# Side-chain changes in a minibinder against nitrile hydratase subunit beta

The target is the beta subunit of nitrile hydratase from Alphaproteobacteria, or possibly one domain of it.

Target sequence: MNTANPQLEGLYLAVAAINRLLVEKGVLSHEEIQGALQAAERTVLADDKPLAVSTSHQKAIAFPIRLLLLANEASEQGTKCCFEDLAREVGRRT

The site is mostly helical and rich in leucine, isoleucine, valine and alanine, with some polar side chains and loop residues among them. The binder is a helical protein of 92 residues.

Starting binder sequence: MTIAEALKDLQRAFKSGDLDKVVDAGEDFLNAVDEHKKHESKAAVKSYLIQGLVITVLDMILALPAGDFKADAKLTSNLIKIIEKLIDLFNN

In silico complex, binder last:
Amino acid sequence: MNTANPQLEGLYLAVAAINRLLVEKGVLSHEEIQGALQAAERTVLADDKPLAVSTSHQKAIAFPIRLLLLANEASEQGTKCCFEDLAREVGRRT
Amino acid sequence: MTIAEALKDLQRAFKSGDLDKVVDAGEDFLNAVDEHKKHESKAAVKSYLIQGLVITVLDMILALPAGDFKADAKLTSNLIKIIEKLIDLFNN
Repeated sequence: MNTANPQLEGLYLAVAAINRLLVEKGVLSHEEIQGALQAAERTVLADDKPLAVSTSHQKAIAFPIRLLLLANEASEQGTKCCFEDLAREVGRRT
Repeated sequence: MTIAEALKDLQRAFKSGDLDKVVDAGEDFLNAVDEHKKHESKAAVKSYLIQGLVITVLDMILALPAGDFKADAKLTSNLIKIIEKLIDLFNN
């Protein structure tokens, strides 16, 4: 998903920064963040909806989940990634 | 209502896409944490709070394009409260 919405990009970046800080301070672990995001992804993908509506809706909901999963993975590996790189990688894997 | 039951309700509200339901379920979840955390392990409460955090963030992301600023403000309040409870749990 390409987004030109700077408010949405700002929210993604703020959430990623908060998650990094919580992990850095020892409040959360990368594994705990990953697990919670994976549970959310399973909840979204387990829905039996009409194919056309379900497929488009599932992709729209799954994109922010998968983006945050990649951001958490990059943070764990110490890899610097910008929002554009993470969004491109989500599109490549879907 | 247990914390686990309140989390299930929050997950159902998230799947529904109904912003009023997600806000209400989030408030119920926060109340359940306050009322029942003494009867749960720290690890369990932490896990519930992390899952609630993720769902609340996702609701905010989905609410922003809809232009529902009242729901976004309430979801932001719930998010801040979840973060405060996580920090409090870590310190105690």

At the start, binder helix 3 supplies most of the contacts. Helix 1 lies against target T43, V44 and D47, while helix 4 meets target I18 and the loop from G26 to L28.

All structures and binding outcomes here are computed predictions, and none comes from an experiment. Each design makes one change to the baseline, the best design so far, and is compared with it. A change is carried forward only when it gives a new baseline.

## Design 1: N78Q

N78Q is predicted to be neutral, so the starting design remains the baseline. Glutamine keeps the amide of asparagine and extends it by one carbon, but neither residue holds a contact with the target from this position in helix 4. Elsewhere, binder F14 picks up target I61 and binder P65 picks up target L8, with no net benefit.

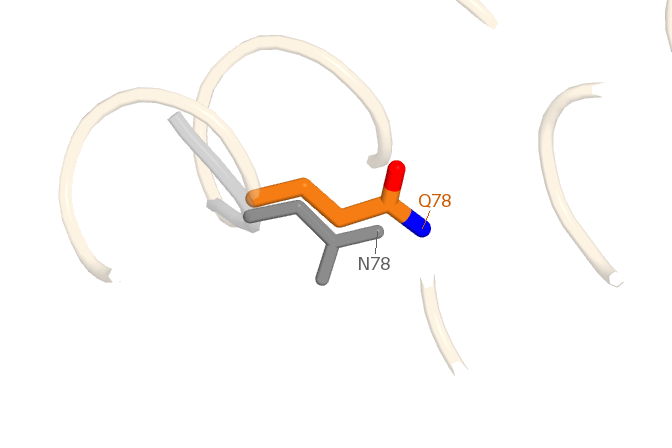
Binder change N78Q, with the old side chain gray and the new one orange; target residues, blue in close-ups, are too distant to be drawn here. Throughout, dashed lines are the polar contacts of just the one model drawn; the text goes by what most predictions agree on, which may be fewer bonds.

## Design 2: D72F

With D72F, the modelled interface improves, and this design becomes the baseline. The aspartate in helix 4 has no lasting contact with the target, whereas phenylalanine rests against target L11. That leucine already meets binder M60 and I61, so the ring probably extends an existing hydrophobic cluster in a way that a short, charged side chain cannot.

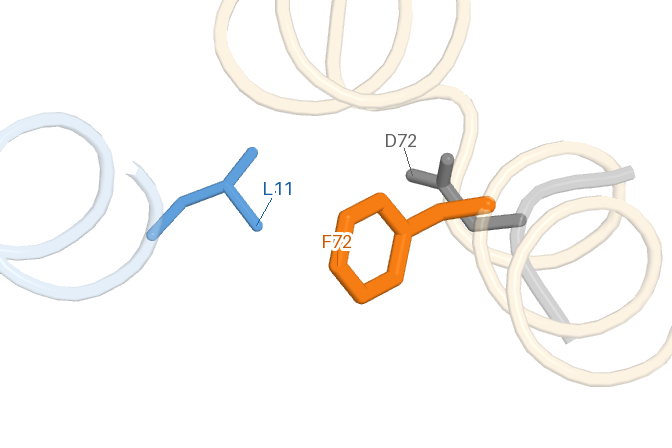
Binder change D72F beside target L11.

## Design 3: L58F

L58F scores far below the baseline and is dropped. The leucine, in helix 3, fits against target P64 and I65. With phenylalanine, the binder can no longer be placed reliably on the target. Both residues are hydrophobic, so the likely problem is shape: a broad, rigid ring may not fit the space that leucine fills.

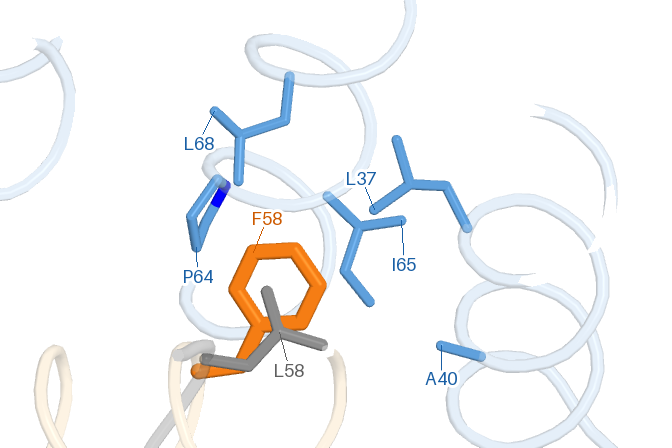
Binder change L58F among target L37, A40, P64, I65 and L68.

## Design 4: G52A

G52A scores about level with the baseline, which stays as it is. Alanine generally favors a helix more than glycine does, but neither engages the target from this position in helix 3. A hydrogen bond appears elsewhere, between binder K15 and the backbone of target A46, without shifting the outcome.

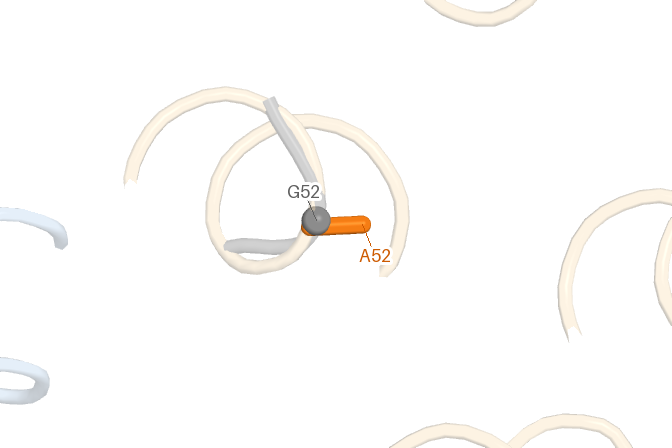
Binder change G52A, with no target residue near enough to be drawn.

## Design 5: V54S

V54S is predicted to be strongly deleterious, and valine stays. In the baseline, this helix 3 residue sits against target A36 and L37, while the serine variant has no dependable binding mode. Serine is smaller and polar, so it probably gives up nonpolar packing and leaves a hydroxyl facing side chains that cannot hydrogen-bond to it.

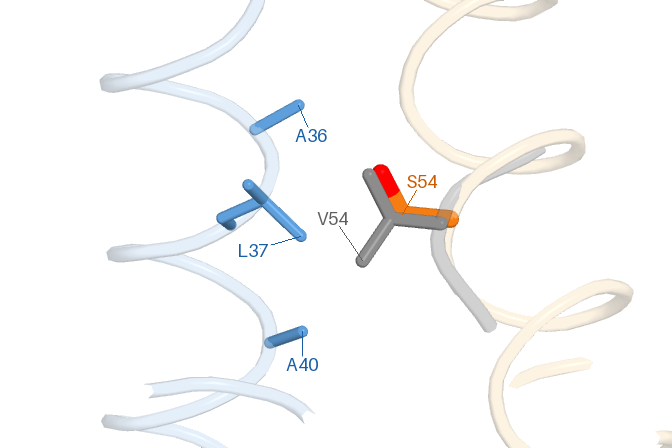
Binder change V54S with target A36, L37 and A40.

## Design 6: F90R

F90R leaves predicted binding about the same and is not kept. Near the end of helix 4, phenylalanine covers target G26 and V27. Arginine retains the V27 contact and forms a hydrogen bond to the backbone of target K25. The polar interaction may roughly offset the loss of the ring.

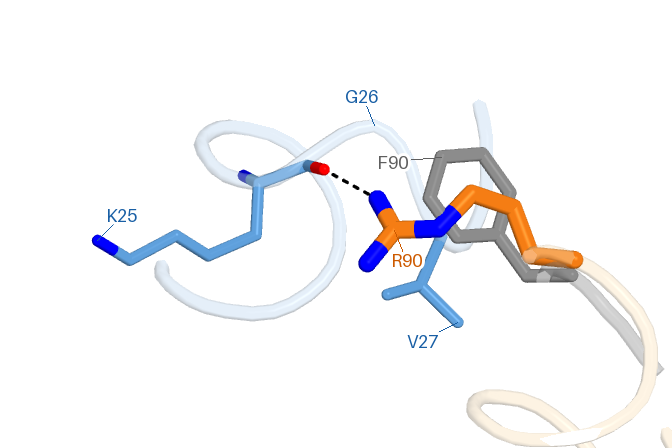
Binder change F90R next to target K25, G26 and V27.

## Design 7: P65D

The P65D design is predicted to bind worse, so proline is retained. At the end of helix 3, the proline ring leans on target L8, whereas aspartate finds no consistent partner. Losing this small hydrophobic contact, and placing a charge near a leucine, plausibly accounts for the decline.

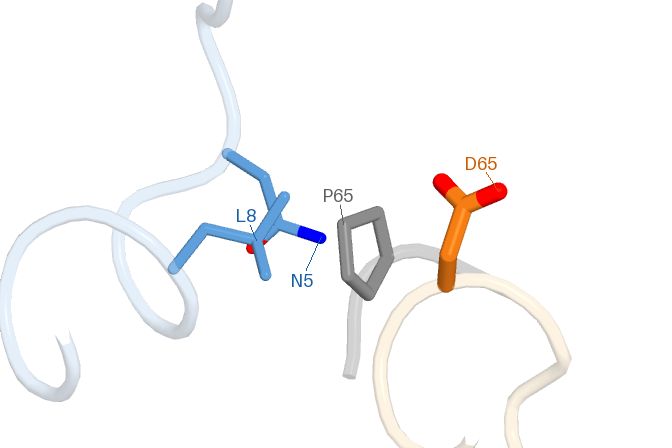
Binder change P65D with target N5 and L8.

## Design 8: K46T

The modelled interface deteriorates sharply with K46T, and the change is discarded. The lysine in helix 3 forms a salt bridge with target E32 and a hydrogen bond to the backbone of target V27. With threonine, the position of the whole binder becomes uncertain. A short, uncharged side chain cannot form the salt bridge and probably cannot reach the loop either.

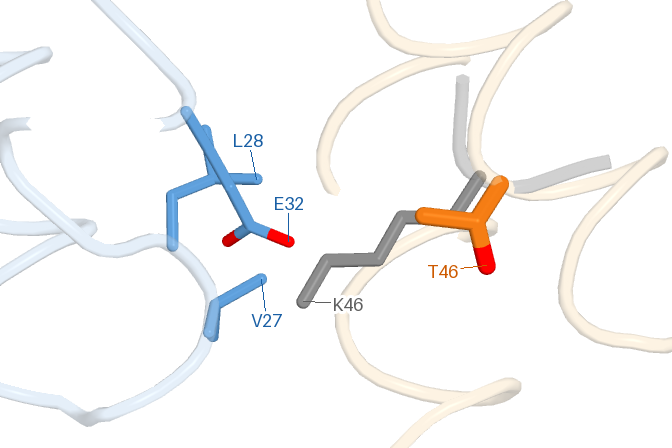
Binder change K46T near target V27, L28 and E32.

## Design 9: I61L

I61L is predicted to bind far worse, leaving the baseline in place. Binder I61, in helix 3, nestles among target L11, Y12 and P64, and the leucine variant yields no trustworthy complex. The two residues are isomers that differ in where the side chain branches. This suggests that the position depends on exact shape as well as hydrophobicity.

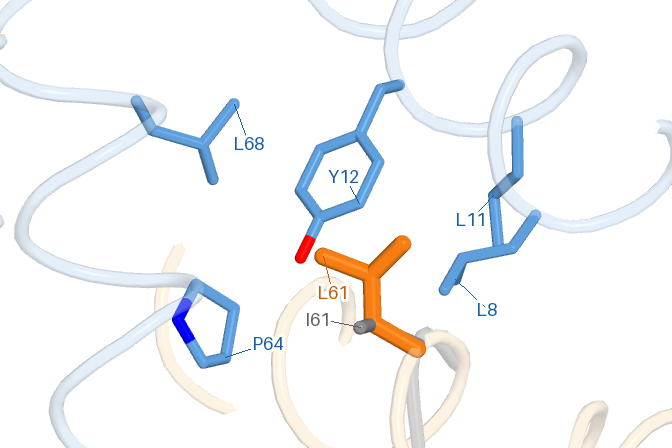
Binder change I61L among target L8, L11, Y12, P64 and L68.

## Design 10: F90A

F90A is predicted to be neutral and is not carried forward. Alanine still touches target V27 but loses G26, while elsewhere binder K15 gains a salt bridge with target D48. Phenylalanine, arginine and alanine all fare alike at position 90, so the ring appears to contribute little despite lying at the interface.

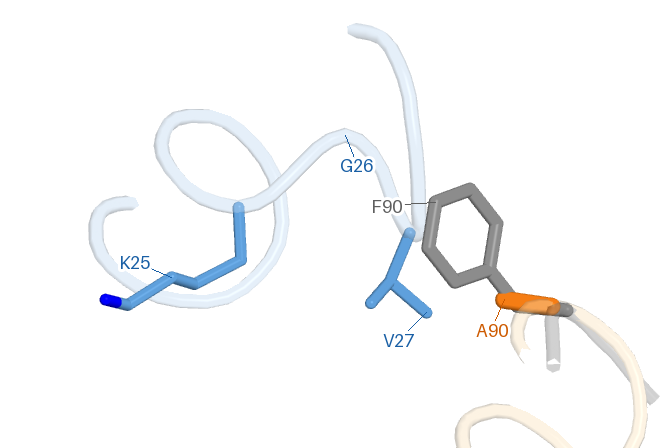
Binder change F90A next to target K25, G26 and V27.

## Design 11: I87P

The I87P design falls far below the baseline and is set aside. The isoleucine only grazes target V27, yet the proline variant has no well-defined placement on the target. So slight a contact hardly explains the loss. Proline lacks the backbone NH needed for helical hydrogen bonding, and distortion of helix 4 is the more likely cause.

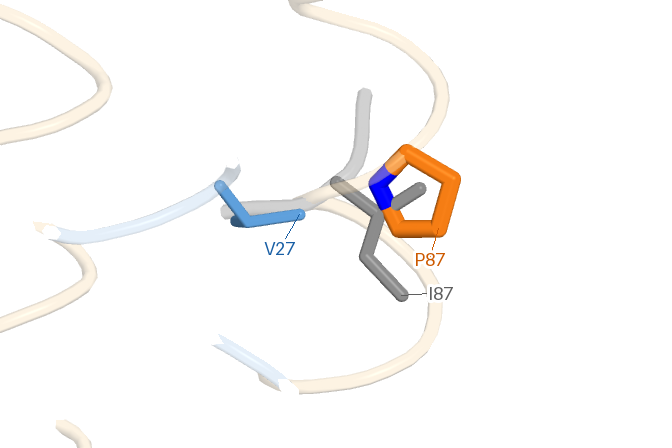
Binder change I87P beside target V27.

## Design 12: F14A

F14A is predicted to be deleterious, so phenylalanine stays. From helix 1, its ring reaches target V44 and I61, while alanine maintains no contact with the target. A methyl group is probably too small to span these two hydrophobic residues. The same substitution is neutral at binder position 90, which shows how much the value of a ring depends on its surroundings.

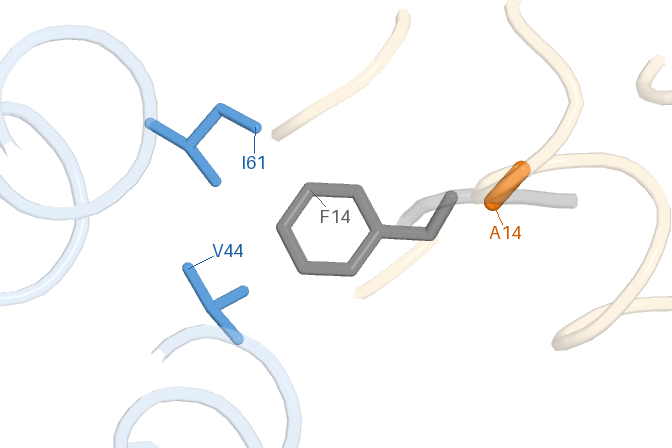
Binder change F14A with target V44 and I61.

## Design 13: G17Q

G17Q makes little difference to predicted binding, and the baseline is unchanged. The glycine lies in a binder loop at the fringe of target H57. Glutamine brushes both H57 and I61 of the target, but these contacts remain marginal and apparently add little.

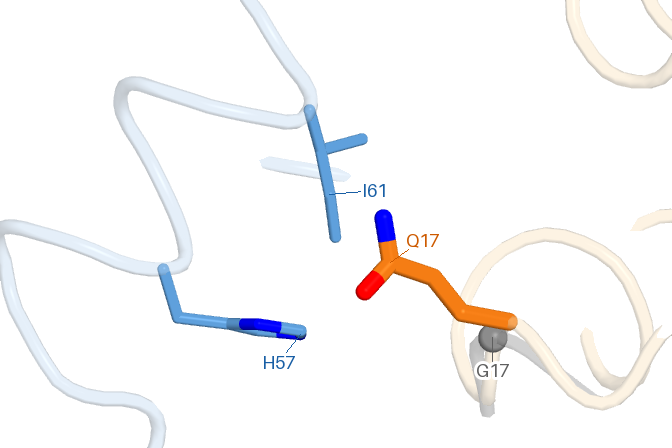
Binder change G17Q near target H57 and I61.

## Design 14: I50T

I50T is predicted to be beneficial and joins D72F in the new baseline. In helix 3, isoleucine contacts target L28 and E32, whereas threonine contacts target L28 and A36. Binder Q51 now also meets target A36, and binder K15 hydrogen-bonds to the backbone of target A46.

Threonine is beta-branched like isoleucine but smaller, which may let the helix settle closer to A36. The K15 bond also appears with the neutral G52A, so it is unlikely to explain the gain alone.

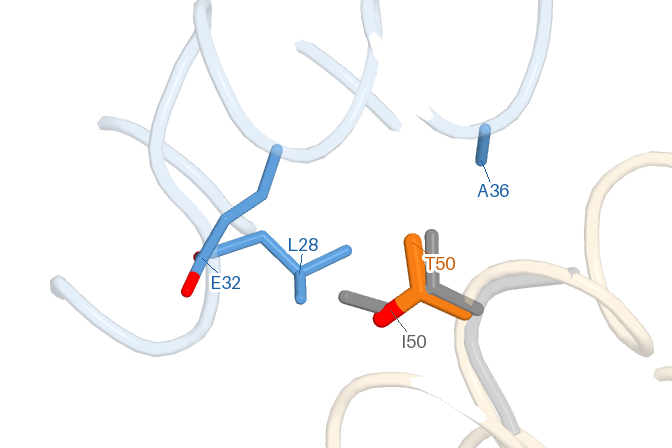
Binder change I50T with target L28, E32 and A36.

## Design 15: L53T

L53T scores far below the baseline and is rejected. The leucine in helix 3 makes only glancing contact with target N19 and L22, but with threonine no convincing bound arrangement emerges. The contacts do not explain a loss this large. Leucine may support the binder's own fold, since threonine is both more polar and less favorable in a helix.

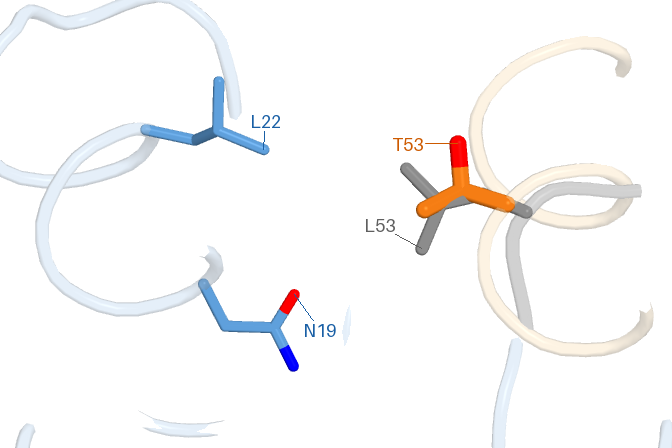
Binder change L53T near target N19 and L22.

## Design 16: L58F

On the baseline that now includes T50, L58F is again predicted to be strongly deleterious and is not kept. Leucine still lies against target P64 and I65, and phenylalanine again leaves the complex poorly defined. The smaller residue two turns away evidently does not relieve the presumed crowding.

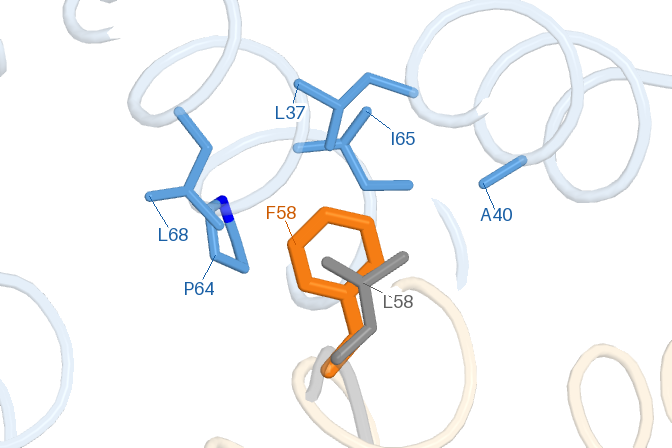
Binder change L58F with target L37, A40, P64, I65 and L68.

## Design 17: V57E

With V57E, the modelled interface improves greatly, giving a new baseline. The valine in helix 3 rests on target V15. Glutamate preserves that contact and adds a hydrogen bond to target N19. Its methylene groups probably take over the nonpolar packing, while its carboxylate reaches the asparagine amide. A charged residue can thus suit a largely hydrophobic site when its tip has a polar partner.

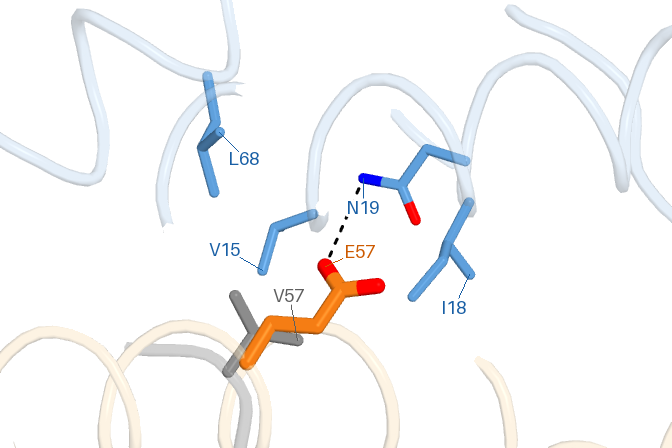
Binder change V57E among target V15, I18, N19 and L68.

## The final design

The best design overall carries I50T, V57E and D72F. It is predicted to bind far better than the start, and its interface is modelled with confidence.

Final binder sequence: MTIAEALKDLQRAFKSGDLDKVVDAGEDFLNAVDEHKKHESKAAVKSYLTQGLVITELDMILALPAGDFKAFAKLTSNLIKIIEKLIDLFNN

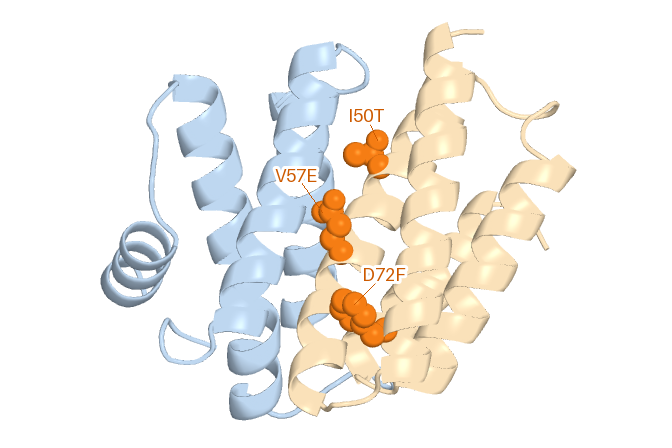
The whole final complex, with the target pale blue, the binder pale orange and the side chains that differ from the start as orange spheres.

## What this target wants from a binder

The predictions favor an interface carried by binder helix 3, with closely fitted aliphatic side chains: V54 against target A36 and L37, L58 against target P64 and I65, and I61 against target L11, Y12 and P64. Aromatic rings are favored on the flanking helices, with binder F14 on target V44 and binder F72 on target L11.

Polar residues are favored in specific places. Binder position 46 suits a long, positive side chain for target E32, and position 57 suits glutamate, which reaches target N19 while still covering V15. At binder position 50, threonine is preferred to the bulkier isoleucine. Binder positions 17, 52, 78 and 90 tolerate the substitutions tried but gain nothing from them.

Within the binder, the predictions argue against a ring at 58, altered branching at 61, small polar residues at 46, 53 or 54, alanine at 14, aspartate in place of P65, and proline at 87 in helix 4.